A binder to this site on the C-terminal domain of the Prosthecobacter GreA/GreB transcription elongation factor has to cover exposed aliphatic side chains right beside acidic loops. Burying hydrocarbon is generally favorable, but taking water away from a carboxylate has a cost.

Target sequence: MNKILYYDRVHLRALQEAELPVDERELIIQIVPNYEADVLSGRISADAPLAKAVLHRRQGDVVTVRTRDQSIPMRILDVEKSRAAG

Starting nanobody (VHH): QVQLVESGGGLVQAEGSLRLSCLVSGDVVIFFALGWYRQAPGKQREFVARIRNTGSIGYADSVRGRFTISKDNSKKTLYLQMGSLQPEDTAVYYCRLNTIRAYWGQGTQVTVSS

Predicted structure:
Amino acid sequence: MNKILYYDRVHLRALQEAELPVDERELIIQIVPNYEADVLSGRISADAPLAKAVLHRRQGDVVTVRTRDQSIPMRILDVEKSRAAG
Amino acid sequence: QVQLVESGGGLVQAEGSLRLSCLVSGDVVIFFALGWYRQAPGKQREFVARIRNTGSIGYADSVRGRFTISKDNSKKTLYLQMGSLQPEDTAVYYCRLNTIRAYWGQGTQVTVSS
Repeated sequence: MNKILYYDRVHLRALQEAELPVDERELIIQIVPNYEADVLSGRISADAPLAKAVLHRRQGDVVTVRTRDQSIPMRILDVEKSRAAG
Repeated sequence: QVQLVESGGGLVQAEGSLRLSCLVSGDVVIFFALGWYRQAPGKQREFVARIRNTGSIGYADSVRGRFTISKDNSKKTLYLQMGSLQPEDTAVYYCRLNTIRAYWGQGTQVTVSS
């Protein structure tokens, strides 16, 4: 499996230890440069903790998204590679 | 530093319609879900509708078919279109954003008269 790069669509799930409702634990995101970021559309700045945890990882990996106040383990469920990567 | 500001509440006659808005401002870094909750006098806050990050939408049974949730990402605004309103829909309506923590708006009063 290839590493996660910019613009790949990444599906993640927060693992049970978080206080999130069972049906609100999934994300579908793309990692983009800062100037393209739009969190509500799922485009996450490469400088953000979520992006740093996910970039260059692979499907099936468990990554830890760390903020100053919390640490949330997440599993990478699926990766759809960008066709425009070139 | 995330803030949620609801608007669009008011007094409306039964069978009427109302559209609520929730403006999302501040540095949102992660987003699991955006939704609406409501609290009637003397009752616990209850779920109304939600849009998940994945795009899937959920409704409480009591509002399914009458209310429609939507968002406009360019305006950073969540909406709740409420139709066929009944006195039982009278409540303070709250916007909620789920990140690593939950953020709540101040609420907007909806009063449905018979």

Every structure and binding effect described here was computed, not measured. Residues are numbered sequentially along each chain, with no antibody scheme, and each step mutated the incumbent, the best design so far.

When V28M/R52A/T99I was modeled in step 1, the complex was about as stable as before, and the starting design stayed. In CDR2, Arg52 had formed a salt bridge and a backbone hydrogen bond with target Asp23, and alanine lost both. Meanwhile, Met28 in CDR1 settled against target Val39 and Leu40, and Arg96 in CDR3 paired with target Glu24. Either these gains compensated, or Arg52 mattered less than its contacts suggested.

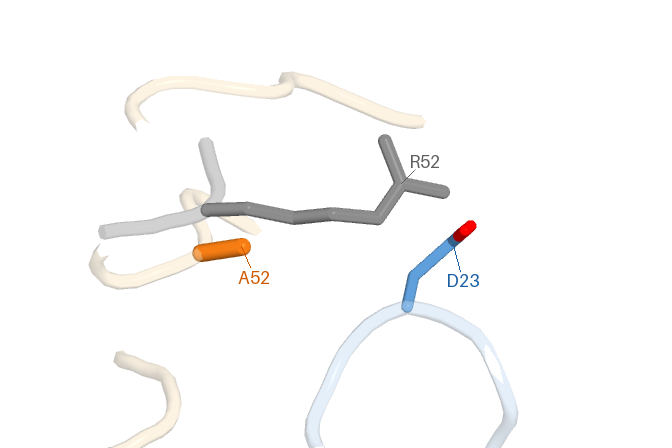
R52A beside target Asp23, with the old side chain gray, the new one orange and target residues blue. Only one of the repeated predictions is pictured each time, with dashes for its possible hydrogen bonds; a bond that most other predictions lack is treated as absent in the text.

In step 2, modeling suggested that A33N/R50E cost the binder much of its affinity. Arg50 in CDR2 had bridged target Asp23 and Glu24, so glutamate probably turned attraction into repulsion. Asn33 also lost alanine's close fit against target Glu24 and may share the blame.

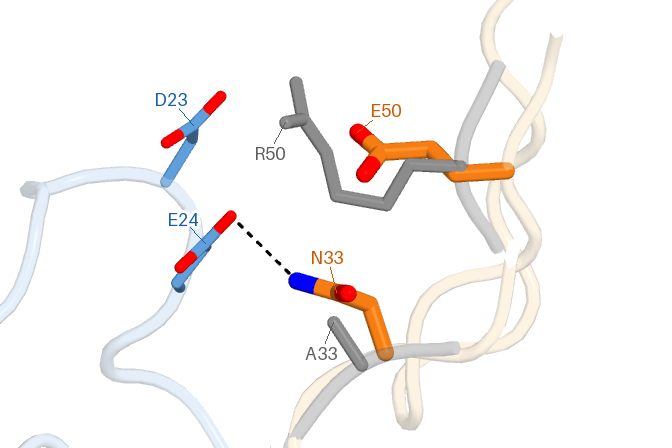
R50E and A33N with target Asp23 and Glu24.

For F32N/N53F, step 3, predicted binding was far lower. Binder Phe32 had rested among target Leu20, Leu27, Met74 and their neighbors, while binder Asn53 hydrogen-bonded to the backbone of target Ile28. The mutant could not be placed reliably, so there were no new contacts to interpret.

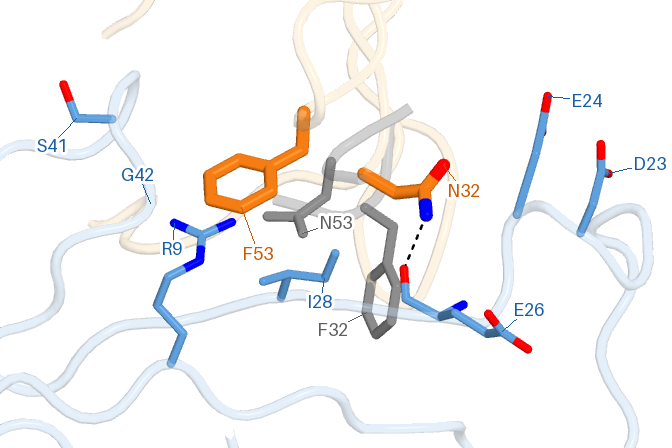
F32N and N53F with target residues including Glu24, Glu26 and Ile28.

With F31P/R52F, step 4, the modeled binder held the target much less firmly. Pro31 kept target Leu40 and added Val39, but Phe52 only grazed the acidic loop, and framework Asn73 lost its hydrogen bond to the target Leu40 backbone. Proline may have strained CDR1, or the aromatic ring may have suited the carboxylates poorly.

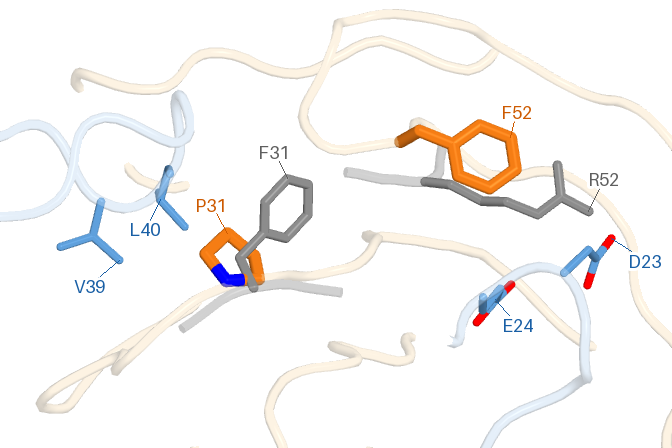
F31P and R52F with target Asp23, Glu24, Val39 and Leu40.

Step 5, F32S/R52H/T99R, was flagged for a possible large loss of predicted affinity. Ser32 exchanged the ring's broad packing for a hydrogen bond to the target Asp23 backbone, which His52 also bonded. The binder shifted, Arg50 lost its salt bridge to target Glu24, and Arg99 hardly reached that residue. A polar contact was apparently no substitute for a hydrophobic anchor.

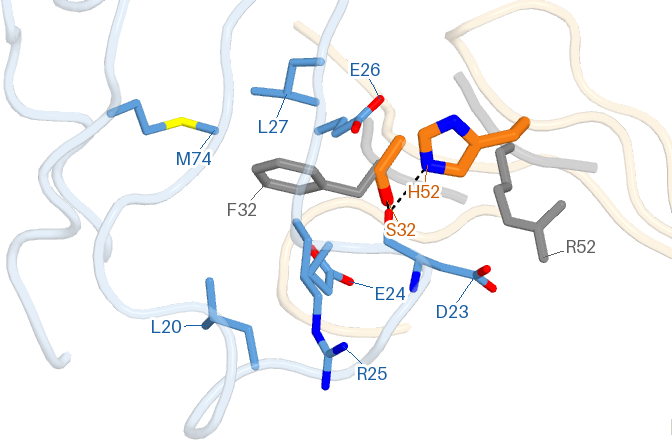
F32S and R52H with target residues including Leu20, Asp23, Leu27 and Met74.

When F31I/N53S/I100T was modeled in step 6, the complex was stabilized, and this design became the incumbent. Ile31 covered both Val39 and Leu40 on the target helix, where phenylalanine had covered only Leu40. Ser53 preserved the hydrogen bond to the target Ile28 backbone, and Thr100 kept target Thr67 and Ile72 while releasing Gln70. A better fit to the helix is plausible, though no mutation was tested alone.

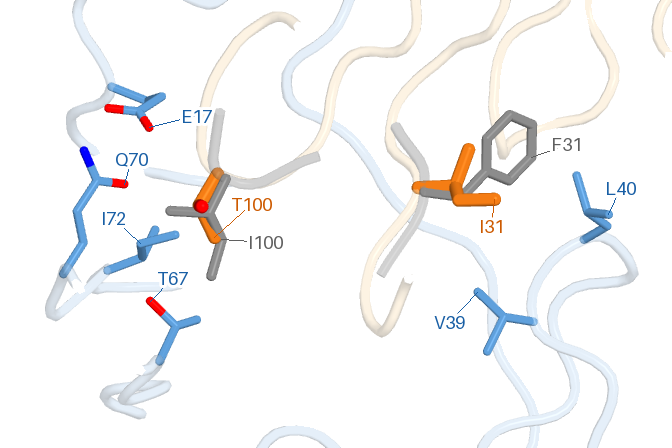
I100T and F31I with target residues including Val39, Leu40, Thr67 and Ile72.

Modeling of step 7, A33Q/S53A, suggested a steep fall in affinity and gave no trustworthy arrangement of the complex. In the incumbent, Ala33 lay against target Glu24, possibly leaving no room for glutamine. Binder Ser53 sat on the target strand at Leu27 and Ile28, so removing its hydroxyl may also have hurt.

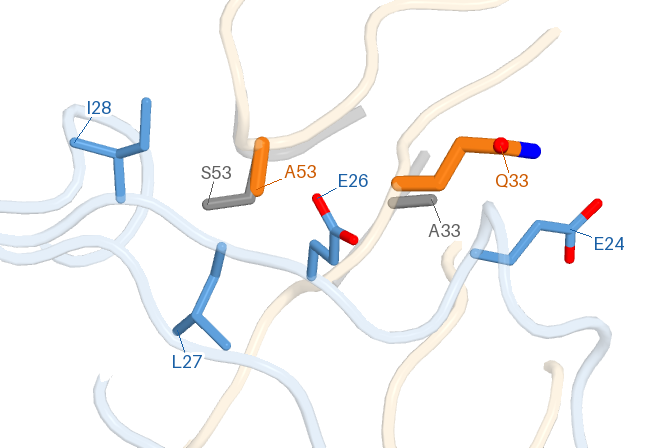
S53A and A33Q with target Glu24, Glu26, Leu27 and Ile28.

For V28Q/R52Y/A102R, step 8, computed binding was lower. Arg102 gained salt bridges to target Glu24 and Asp69, and Gln28 reached target Ser45. However, Tyr52 lay against target Val22 and Asp23 with no charge to offer, and binder Arg50 also lost its bridge to Asp23. New ion pairs seemingly did not repay leaving that carboxylate unpaired.

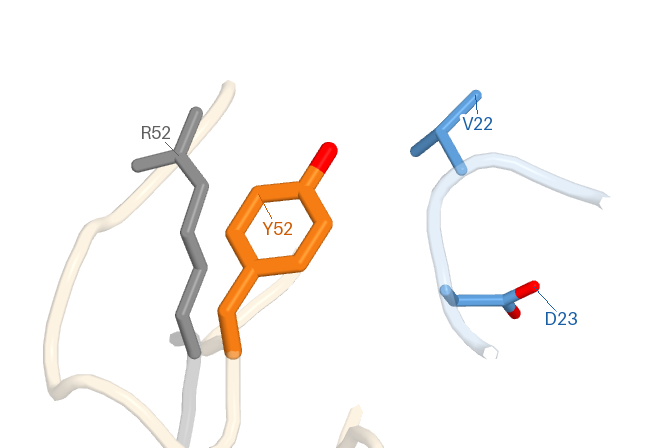
R52Y with target Val22 and Asp23.

With V28I/R101T, step 9, the binder was predicted to hold the target more firmly, and both mutations were carried forward. The larger Ile28 made solid contact with target Val39, which valine had only brushed. Arg101 had scarcely reached target Glu19, whereas Thr101 hydrogen-bonded to target Asp69, and neighboring Thr100 gained a bond to target Thr67. Either loop could account for the gain.

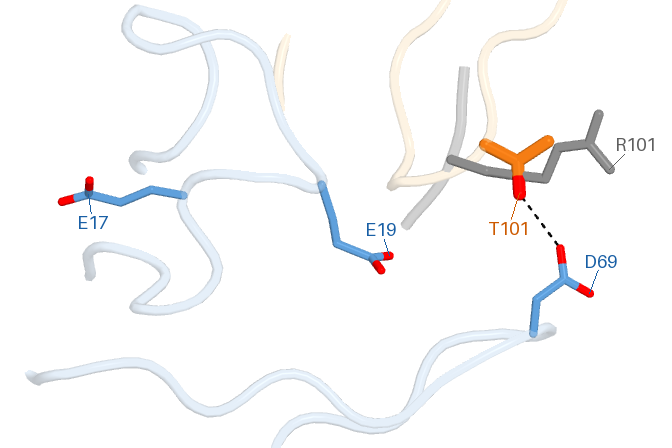
R101T with target Glu17, Glu19 and Asp69.

Step 10, V29D/A102V, was flagged for a possible gain in predicted affinity and became the incumbent. Asp29 skirted more of the target than valine had, adding Ala48 and Pro49, while Val102 made no lasting contact. Binder Thr101 now also leaned on target Asp69, but these contacts do not really explain the result.

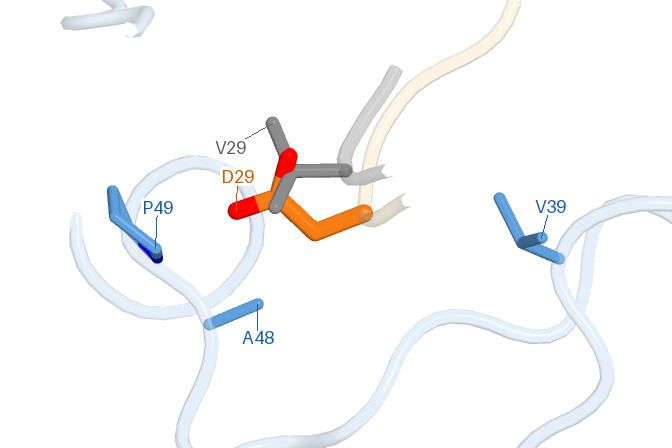
V29D with target Val39, Ala48 and Pro49.

When D29A/R96F/T99S was modeled in step 11, the complex was destabilized. Phe96 could not keep arginine's salt bridge to target Glu24, a likely cost. Ala29 also withdrew from target Ala48 and Pro49, and Ser99 lost a glancing contact with target Thr67.

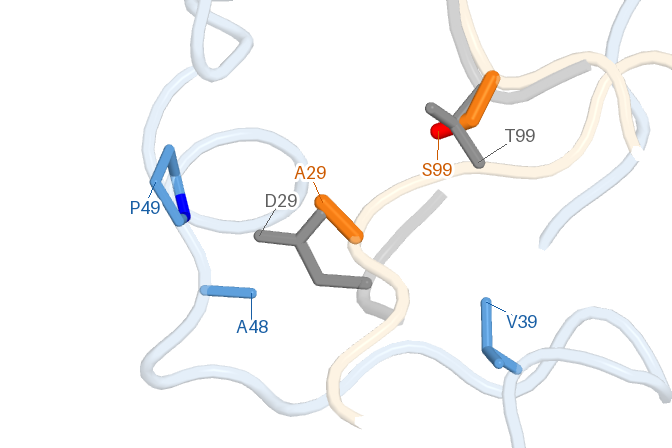
D29A and T99S with target Val39, Ala48 and Pro49.

In step 12, modeling suggested that with R52Q/Y103F the binder roughly retained its affinity, so the incumbent stood. Gln52 gave up the salt bridge to target Asp23 but kept the packing and backbone hydrogen bond, while Phe103 engaged target Arg68 more closely than tyrosine had. A charge at binder position 52 looked dispensable.

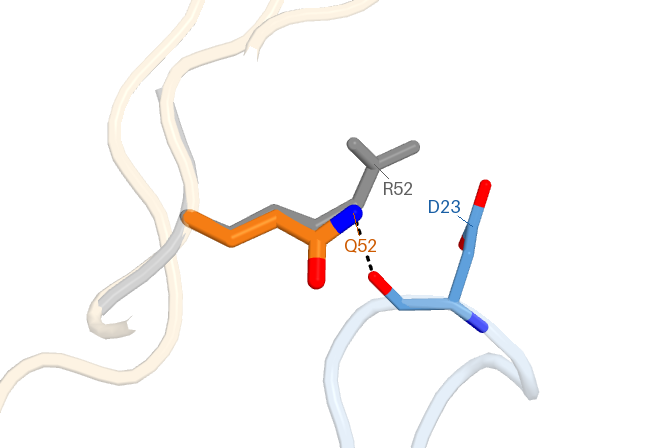
R52Q with target Asp23.

For D27N/I31F/T100A, step 13, predicted binding was about steady, and nothing was adopted. Binder residue 27 remained off the interface, Phe31 gave up target Val39, and Ala100 lost the hydrogen bond to target Thr67, while framework Asn73 gained one to target Ser41. Since phenylalanine was tolerated here, step 6 should not be credited to Ile31 alone.

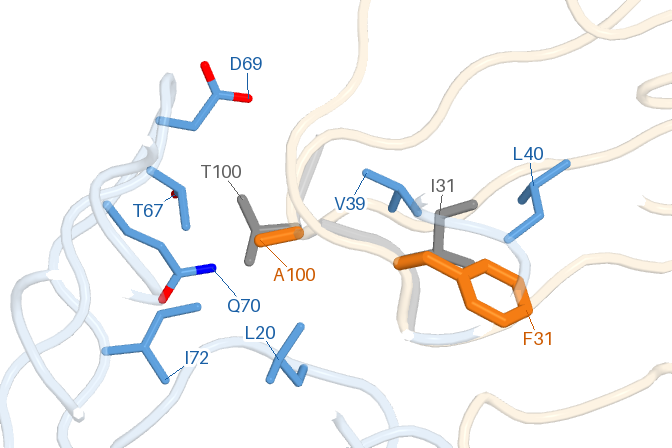
T100A and I31F with target residues including Val39, Leu40, Thr67 and Gln70.

With D27K/R52S/Y103R, step 14, the modeled binder held the target less firmly. Ser52 lost arginine's bonds to target Asp23, and neither Lys27 nor Arg103 found a stable partner. Unlike in step 1, no new contact offset the loss, which may explain the difference.

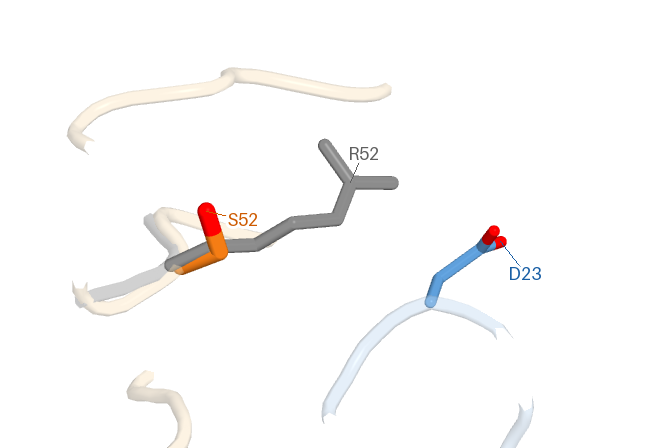
R52S with target Asp23.

Step 15, A33S/T54D, drew a flag for a possible large drop in computed affinity. Binder Thr54 had rested on target Glu26, and aspartate lost that contact, perhaps through charge repulsion. Ser33 hydrogen-bonded to target Glu24, but binder Arg96 lost its salt bridge there, so even a small addition may have upset that network.

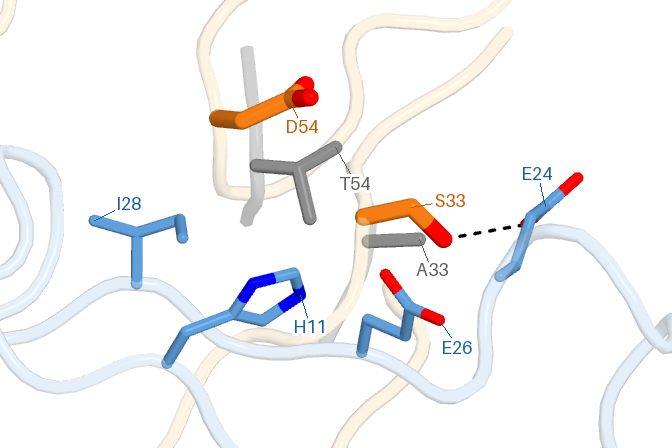
T54D and A33S with target His11, Glu24, Glu26 and Ile28.

When I28F/R52T was modeled in step 16, stability was essentially unaffected, and the incumbent remained. Phe28 added target Leu40 to the existing Val39 contact, while Thr52 largely let go of target Asp23. As in step 1, extra packing on the helix may have balanced the missing arginine.

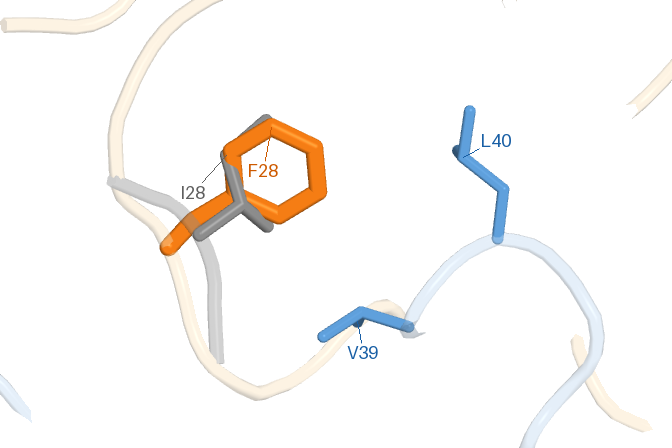
I28F with target Val39 and Leu40.

Modeling of step 17, D29I/F32Y/T100Y, suggested a large loss of affinity. Tyr32 occupied much the same site as phenylalanine and Ile29 reached target Thr67, but Tyr100 lost the hydrogen bond to that threonine. Binder Ile28 came off target Val39, and binder Ile30 off target Leu50 and Thr67. Added bulk may have displaced CDR1, or the Tyr32 hydroxyl may have been costly to bury.

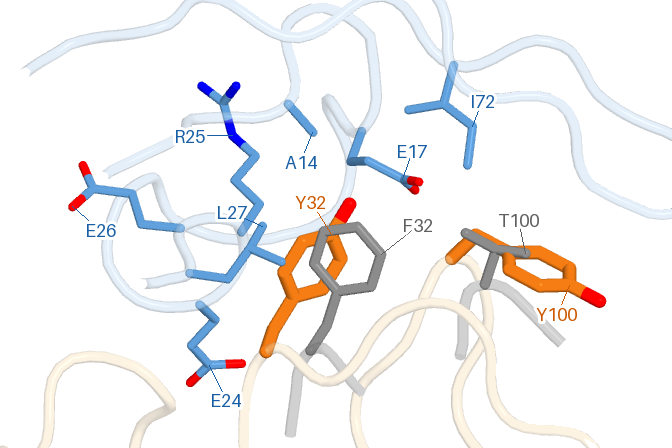
F32Y and T100Y with target residues including Ala14, Glu17, Leu27 and Ile72.

The best design was the incumbent from step 10, V28I/V29D/F31I/N53S/I100T/R101T/A102V, predicted to bind far better than the start and with a confidently modeled interface.

Final sequence: QVQLVESGGGLVQAEGSLRLSCLVSGDIDIIFALGWYRQAPGKQREFVARIRSTGSIGYADSVRGRFTISKDNSKKTLYLQMGSLQPEDTAVYYCRLNTTTVYWGQGTQVTVSS

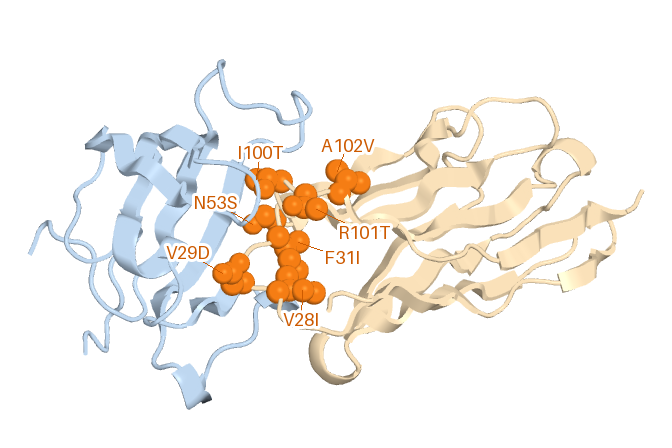
The final complex, with the target pale blue, the binder pale orange and side chains that differ from the start as orange spheres.

The predictions favor a hydrophobic CDR1, with Phe32 among target Leu20, Leu27, Ile72 and Met74, Ile30 against target Leu27 and Leu50, and nonpolar residues at binder positions 28 and 31 over the target's Val39 and Leu40. They favor binder Arg50 and Arg96 facing the acidic loop that carries target Asp23 and Glu24, with a small Ala33 alongside. Binder Arg52 appeared replaceable when packing was gained elsewhere. Small, neutral hydroxyl residues suited the rest, with Ser53 and Thr54 along the target strand from Glu26 to Ile28, and Thr100 and Thr101 at target Thr67 and Asp69.

Since mutations always came in groups, the warnings are inferences. On the binder, the predictions argue against replacing Phe32, enlarging Ala33, placing acids at 50 or 54 or aromatic rings at 52, and counting on extra positive charge to make up for lost contacts.